Review of a minibinder against the S1 motif domain of translation initiation factor 2 subunit alpha

A tyrosine on a loop, with two tryptophans elsewhere in the same site, marked the surface addressed on this Saccharolobus islandicus protein, the S1 motif domain of translation initiation factor 2 subunit alpha. All structures and binding outcomes here were computed, and none was measured.

Target sequence: GEILIATVKQVFDYGSYVTLDEYGGLQAFLPWSEVSSKWVKNIRDVLKENRKVVVKVIRVDRRKGTVDVSLK

Starting binder, 85 residues: GSMREALERILRKAREAVERGDEEVVFEPPFGYDIRFNARKAVSVLEAYLASGRSPEEMKKKLSPEEVAILGFAIDEAKRIVAQQ

Predicted structure:
Amino acid sequence: GEILIATVKQVFDYGSYVTLDEYGGLQAFLPWSEVSSKWVKNIRDVLKENRKVVVKVIRVDRRKGTVDVSLK
Amino acid sequence: GSMREALERILRKAREAVERGDEEVVFEPPFGYDIRFNARKAVSVLEAYLASGRSPEEMKKKLSPEEVAILGFAIDEAKRIVAQQ
């Protein structure tokens, strides 16, 4: 549930790697399904590299050290 | 190692998830992030792609957002597999 500022680093058809500015650039993943509540076929229309976005943390896997985030 | 063989390996993983009764197929690429798709859709998209002979770009025009994500992931992952051989 935490709300954070993130920077878009790479954009793929299936999601985006972002960095969480407030956590020293910790890498997180933004799944394709979490980019918009509206129907968006190409997430590259919404996400641009090096743009800042406000995300919500939706999953933390402490064993793997991974974080998933959402724009919804 | 060809792209077709790599894609067939990815398809097999999705088929196995369906056989187990899993709703999702989960891929763990080298950086540790889980990539999740509806398992039955993953099977359907990849079977259709492999049978069609169409380019990814042509096929994506007729796909839903999740199906585009599945195909894009599979192609990127297949390229990674081939590059490591």

In the starting model that tyrosine, target Y14, met binder I35 and F37 from strand 2 and A69 and F73 from helix 4. Binder Y33 lay across the target's strands, while helix 3 and the start of helix 4 reached the loop residues D13, W32 and W39 to K41 of the target. Each candidate was made from the baseline, the best design so far, and compared with it.

1. E66I replaced a helix 4 glutamate that rested against target W32. Computed binding went down, and the edit was dropped. Isoleucine still touched W32, so the contacts did not explain the loss; a β-branched side chain may have suited the helix less well.

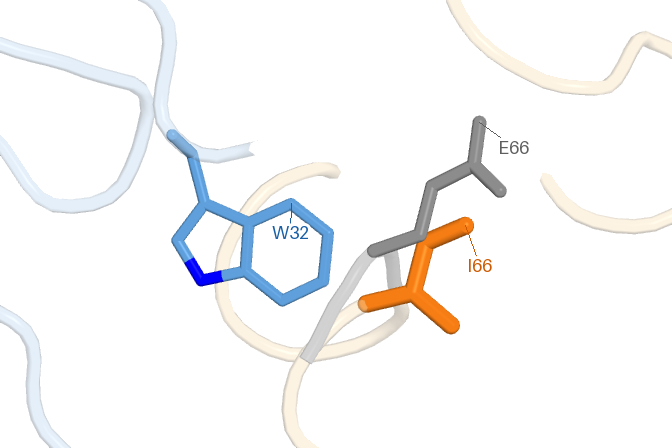
Binder edit E66I beside target W32, with the old side chain in gray, the new one in orange and the target in blue. The close-ups each come from a single predicted structure, whose polar contacts are dashed; some don't hold up in repeat predictions, and the text doesn't count them.

2. F73W enlarged the helix 4 ring that lay against target Y14. The predicted effect was positive, and this became the baseline. Tryptophan kept the Y14 contact, while the backbones of binder P29 and G32 gained hydrogen bonds to target K64, and binder Y33 gained one to target Q27. Binder F37 left Y14, and binder K61 lost its bond to target K41. The larger ring probably shifted how the whole binder sat.

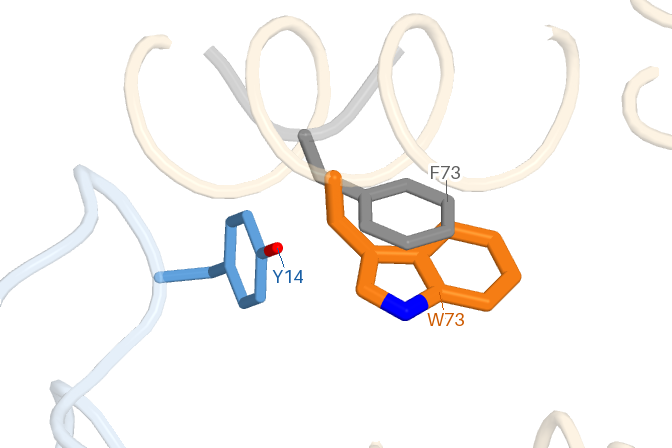
Binder edit F73W beside target Y14.

3. V68G removed the helix 4 side chain that leaned on target D13. Computed binding fell, so valine stayed. Glycine only grazed D13, and the backbone of binder L63 lost its hydrogen bond to target K41. Lost packing and a more flexible helix were both plausible causes.

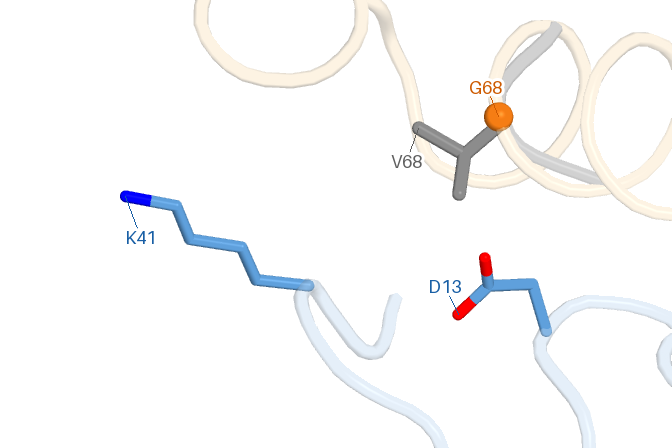
Binder edit V68G with target D13 and K41.

4. R36Q and E66M were tried together. The strand 2 arginine had sat near the like charge of target R59, and the helix 4 glutamate against target W32. The predicted effect was negative, and neither was kept. Q36 found no lasting partner, M66 still met W32, and hydrogen bonds from binder Y33 to the target Q27 backbone and from binder L63 to target K41 disappeared. Any relief of repulsion was apparently outweighed, though neither edit could be blamed alone.

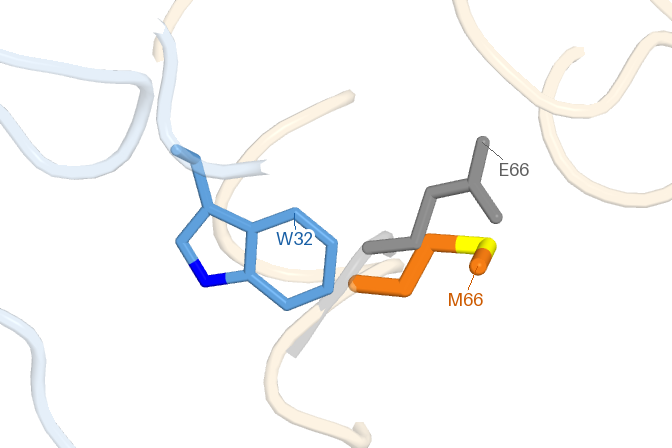
Binder edit E66M beside target W32.

5. Y33S shortened a strand 2 tyrosine that covered target Y17, A28, F29 and T66 and hydrogen-bonded to Q27. Computed binding was about level, and the baseline stood. Serine touched F29 and bonded to target D68. Elsewhere binder F37 returned to target Y14, K61 regained target K41 and P65 reached target W32, while binder D76 lost a hydrogen bond to Y14. The gains may have offset the missing ring.

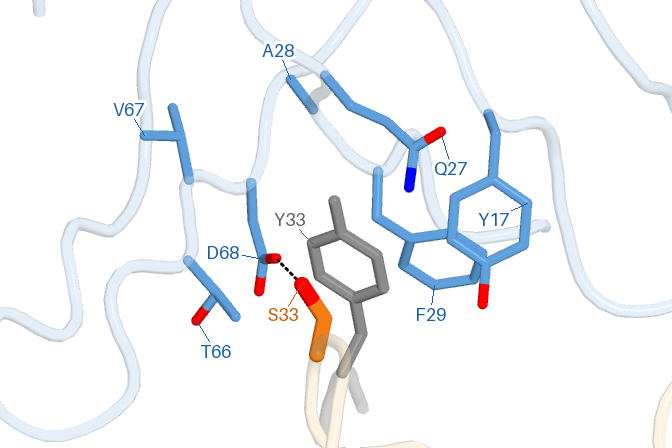
Binder edit Y33S among target Y17, Q27, A28, F29, T66, V67 and D68.

6. W73S put a small polar residue where the helix 4 tryptophan had met target Y14. Computed binding dropped sharply, and tryptophan was retained. Serine still reached Y14, and binder P29 traded its backbone bond to target K64 for contact with that tyrosine. Serine probably covered too little of Y14 to stand in for a ring.

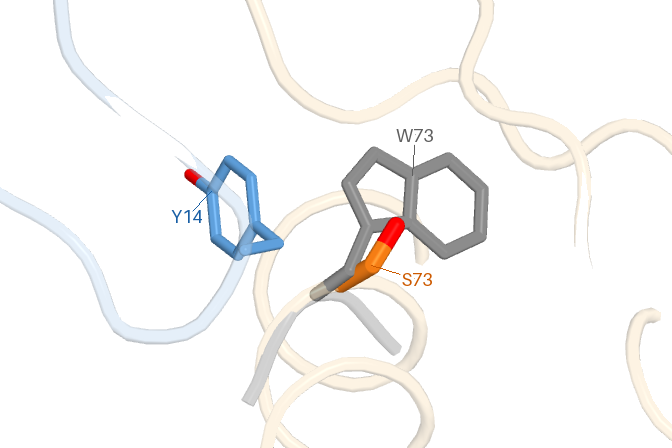
Binder edit W73S beside target Y14.

7. F37S took the ring from a strand 2 residue that now rested on target W32. The predicted effect was strongly negative, and the candidate was set aside. Serine held no stable contact, and the hydrogen bonds from binder P29 and G32 to target K64 were lost, as was one from Y33 to target Q27. The phenylalanine seemed to help position the whole strand.

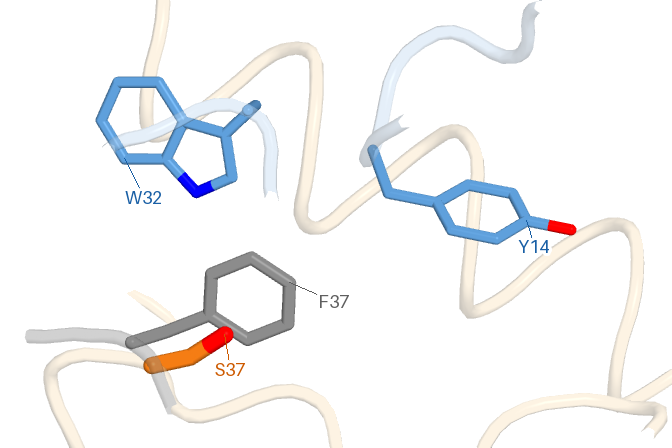
Binder edit F37S with target Y14 and W32.

8. G32Q added a side chain to a strand 2 glycine whose backbone bonded to target K64. Computed binding went up, and the edit joined F73W in the baseline. Glutamine kept that bond and made another to target Y17, although binder Y33 lost its bond to the target Q27 backbone. The reach of the amide to Y17 was the likely benefit.

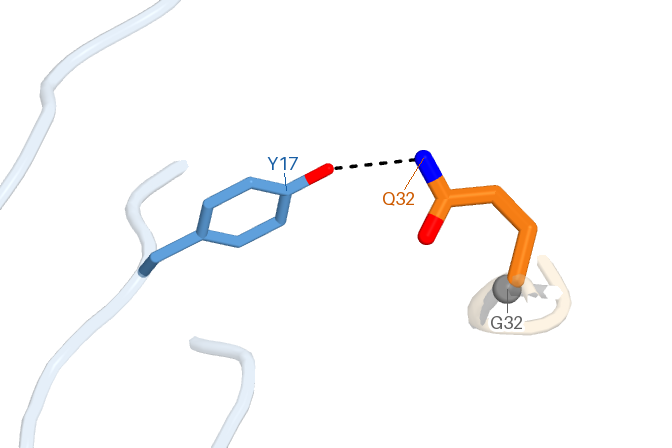
Binder edit G32Q beside target Y17.

9. W73F restored the original ring in place of the tryptophan lying on target Y14. Computed binding went down steeply, leaving the baseline unchanged. Phenylalanine still touched Y14, but binder D76 lost its hydrogen bond to that residue and P65 came off target W39. Binder Y33 switched its bonding to the backbone of target Q27, and K61 regained target K41. In this setting the larger ring appeared to keep helix 4 better seated.

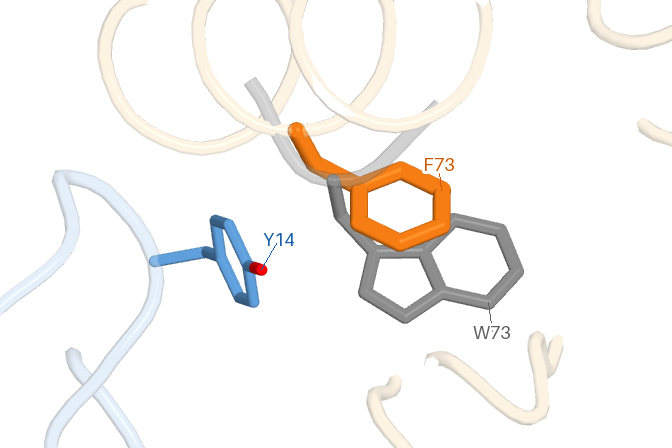
Binder edit W73F beside target Y14.

10. I35P replaced the strand 2 isoleucine that contacted target Y14 and F29. The predicted effect was large and negative, so isoleucine remained. Proline had no consistent target contact. The backbone bonds from binder P29 and Q32 to target K64 vanished, along with the bond from Y33 to target Q27, and new contacts at binder K60 and P65 did not compensate. Proline, lacking an amide hydrogen, probably distorted the strand as well as removing hydrophobic packing.

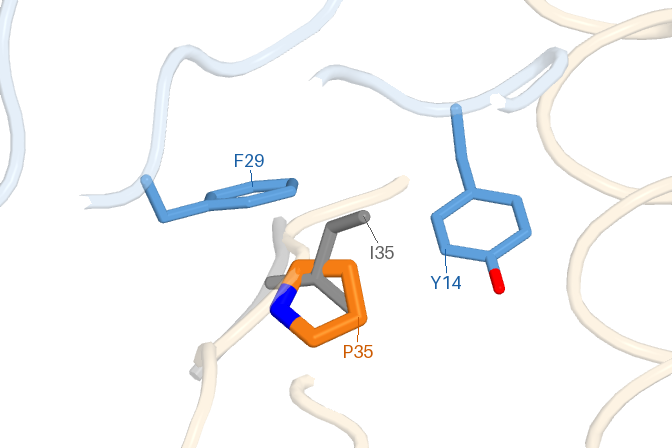
Binder edit I35P with target Y14 and F29.

11. P65W and A69L enlarged two helix 4 residues, the proline against target W39 and K41 and the alanine against target Y14 and W32. Computed binding fell a long way, and both were discarded. The binder could no longer be placed reliably, so no new contacts could be read. Crowding of a close-fitting helix face was plausible, from either edit or both.

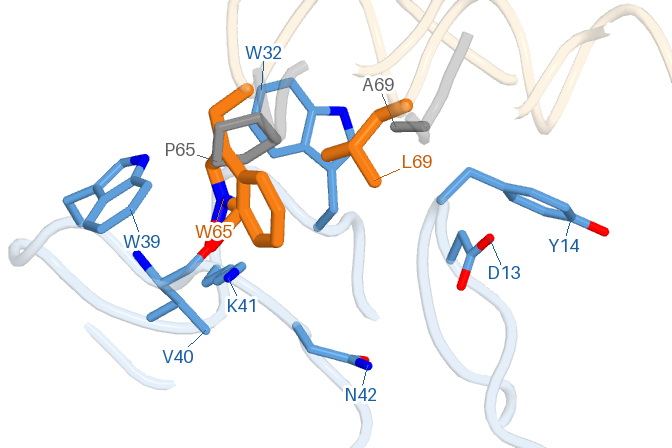
Binder edits P65W and A69L with target D13, Y14, W32 and W39 to N42.

12. D76E lengthened the helix 4 aspartate that touched target Y14 and hydrogen-bonded to it. The predicted effect was negative, and aspartate was kept. Glutamate stayed against Y14 without the bond; binder Q32 also lost its bond to target Y17, while Y33 regained the target Q27 backbone. The extra methylene may have left the charge poorly placed.

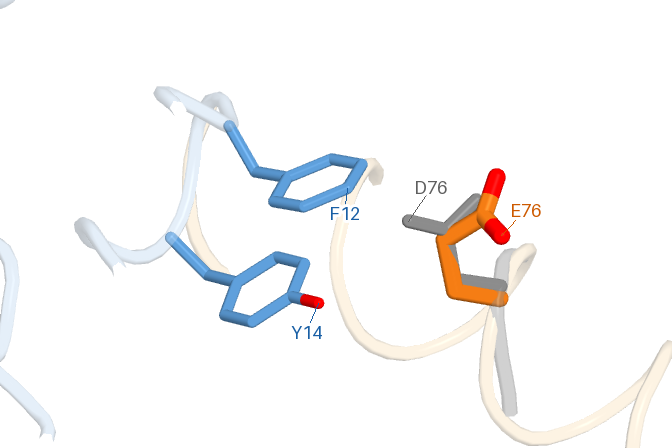
Binder edit D76E with target F12 and Y14.

13. P29L and W73F changed the strand 1 proline whose backbone bonded to target K64 and the helix 4 tryptophan on target Y14. Computed binding rose, and both entered the baseline alongside Q32. Leucine settled against target Y14 and F29, with F73 also on Y14. The backbone of binder P30 bonded to target Y17, and F31 met target Y17 and Q27, while Q32 gave up its hydrogen bonds and Y33 lost one to Q27. Because W73F alone had been strongly negative on the same baseline in candidate 9, the gain was attributable to P29L in this pairing. Leucine likely supplied hydrophobic cover for the target's rings and let the adjoining loop move in.

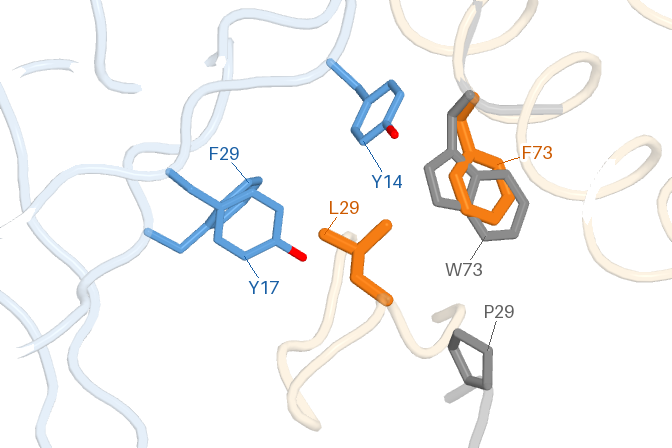
Binder edits P29L and W73F with target Y14, Y17 and F29, the old binder laid onto the new pose.

14. Q32D and F37W altered two strand 2 residues, the glutamine now resting on target K64 and the phenylalanine on target W32. Computed binding declined, and the pair was not carried forward. Aspartate only brushed target K64 and T66, forming no salt bridge. Tryptophan touched both Y14 and W32 of the target, and binder I35 moved from target F29 to Y14. Either the shorter reach at 32 or the added bulk at 37 could have been responsible.

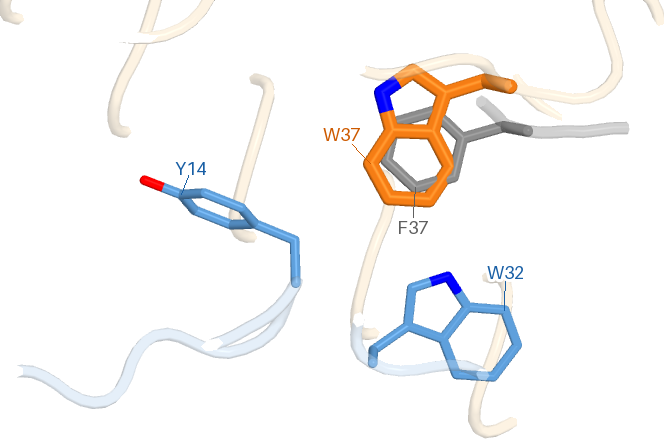
Binder edit F37W with target Y14 and W32.

15. K61S trimmed a helix 3 lysine whose backbone bonded to target K41. The predicted effect was roughly neutral, and lysine stayed. Serine made the same bond, as might be expected for a contact that did not use the side chain.

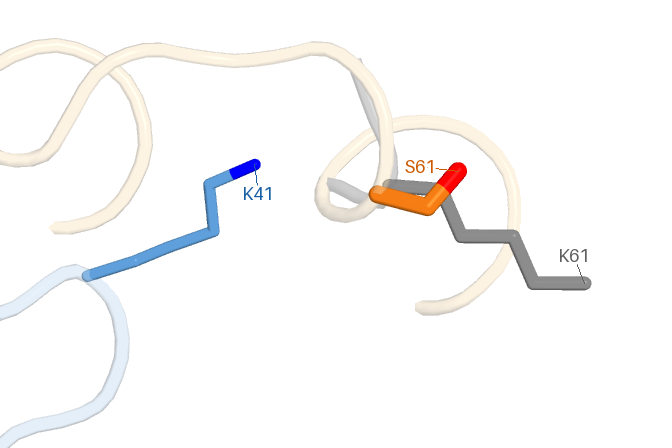
Binder edit K61S beside target K41.

16. D76L placed a hydrophobic residue where the helix 4 aspartate touched and bonded to target Y14. Computed binding went far down, and the baseline held. No dependable placement of the binder emerged, so the cause was uncertain, though the position may have needed a polar group.

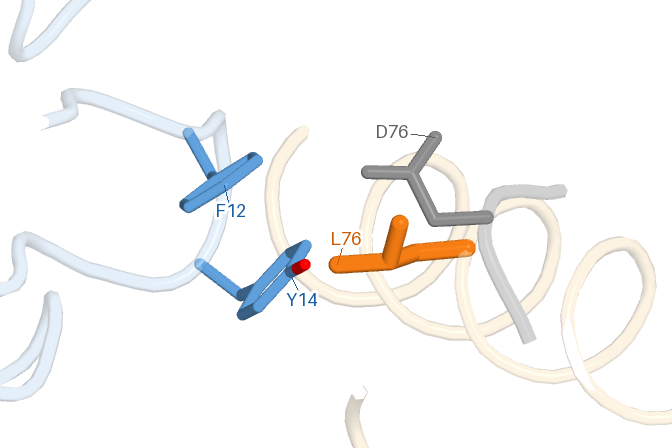
Binder edit D76L with target F12 and Y14, the variant laid onto the earlier design's pose.

17. F37Y added a hydroxyl to the strand 2 ring lying on target W32. The predicted effect was strongly negative, and phenylalanine was retained. Tyrosine made only glancing contact with target Y14 and W32, while binder I35 picked up Y14. The hydroxyl may have been hard to accommodate there, displacing the ring from W32.

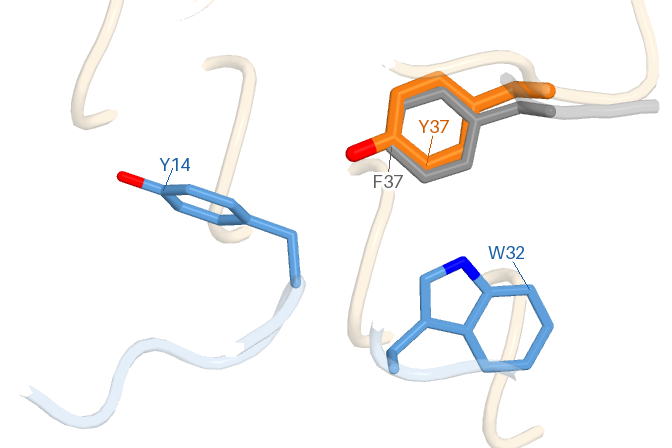
Binder edit F37Y with target Y14 and W32.

18. D76H exchanged the helix 4 aspartate bonded to target Y14 for a polar ring. Computed binding hardly moved, and the edit was not adopted. Histidine lay against target F12 and Y14 without the hydrogen bond, while binder I35 lost target F29 and P65 lost target W39 and V40. Set beside glutamate and leucine, this suggested that the bond was replaceable when a polar side chain brought extra packing.

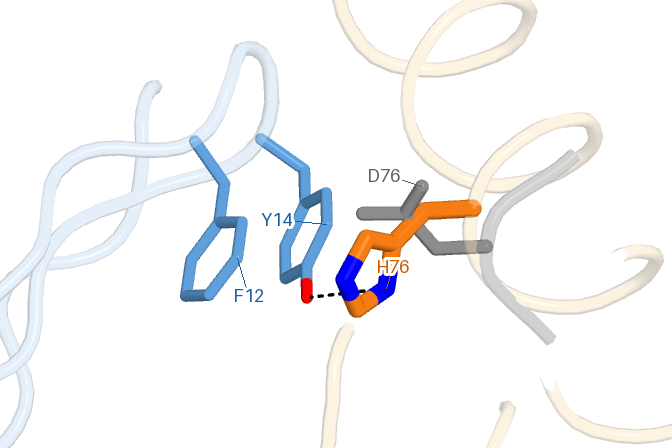
Binder edit D76H with target F12 and Y14.

The best design overall was candidate 13, with computed binding far above the start and a confidently predicted interface. It differed from the starting binder by P29L and G32Q, position 73 having returned to phenylalanine.

Final binder: GSMREALERILRKAREAVERGDEEVVFELPFQYDIRFNARKAVSVLEAYLASGRSPEEMKKKLSPEEVAILGFAIDEAKRIVAQQ

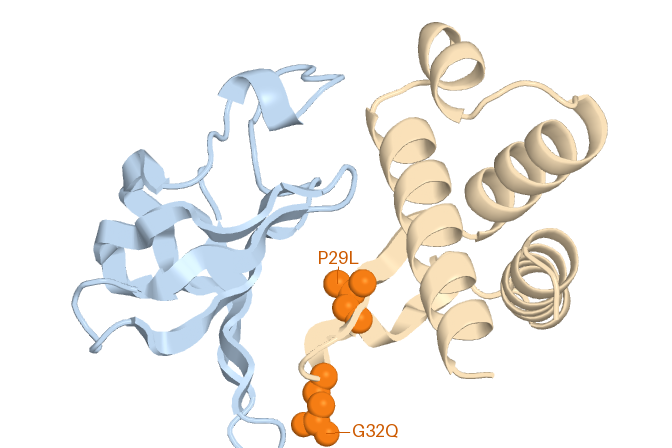
The whole final complex, with the target in pale blue, the binder in pale orange and the side chains that differ from the start as orange spheres.

The predictions favored a binder that surrounded target Y14 and covered its aromatic neighbours. On the binder's strands, that meant leucine at 29 against target Y14 and F29, isoleucine at 35 on F29, and phenylalanine at 37 on target W32. Glutamine was preferred to glycine at 32 and ended up against target K64. Binder Y33 spread widely over the target's strands, yet serine did about as well in the one setting tested, as it did at 61, where the contact came from the backbone.

On helix 4, the predictions favored an aromatic ring at 73: tryptophan while 29 was proline, with phenylalanine sufficient beside L29. Tryptophan together with L29 was not tried. They also favored glutamate at 66 on target W32, valine at 68 on target D13, and aspartate or histidine at 76 beside Y14. The edits to avoid, judged by computed binding, were proline at 35, serine or tyrosine at 37, isoleucine at 66, glycine at 68, serine at 73, leucine or glutamate at 76, and joint enlargement of the compact P65 and A69.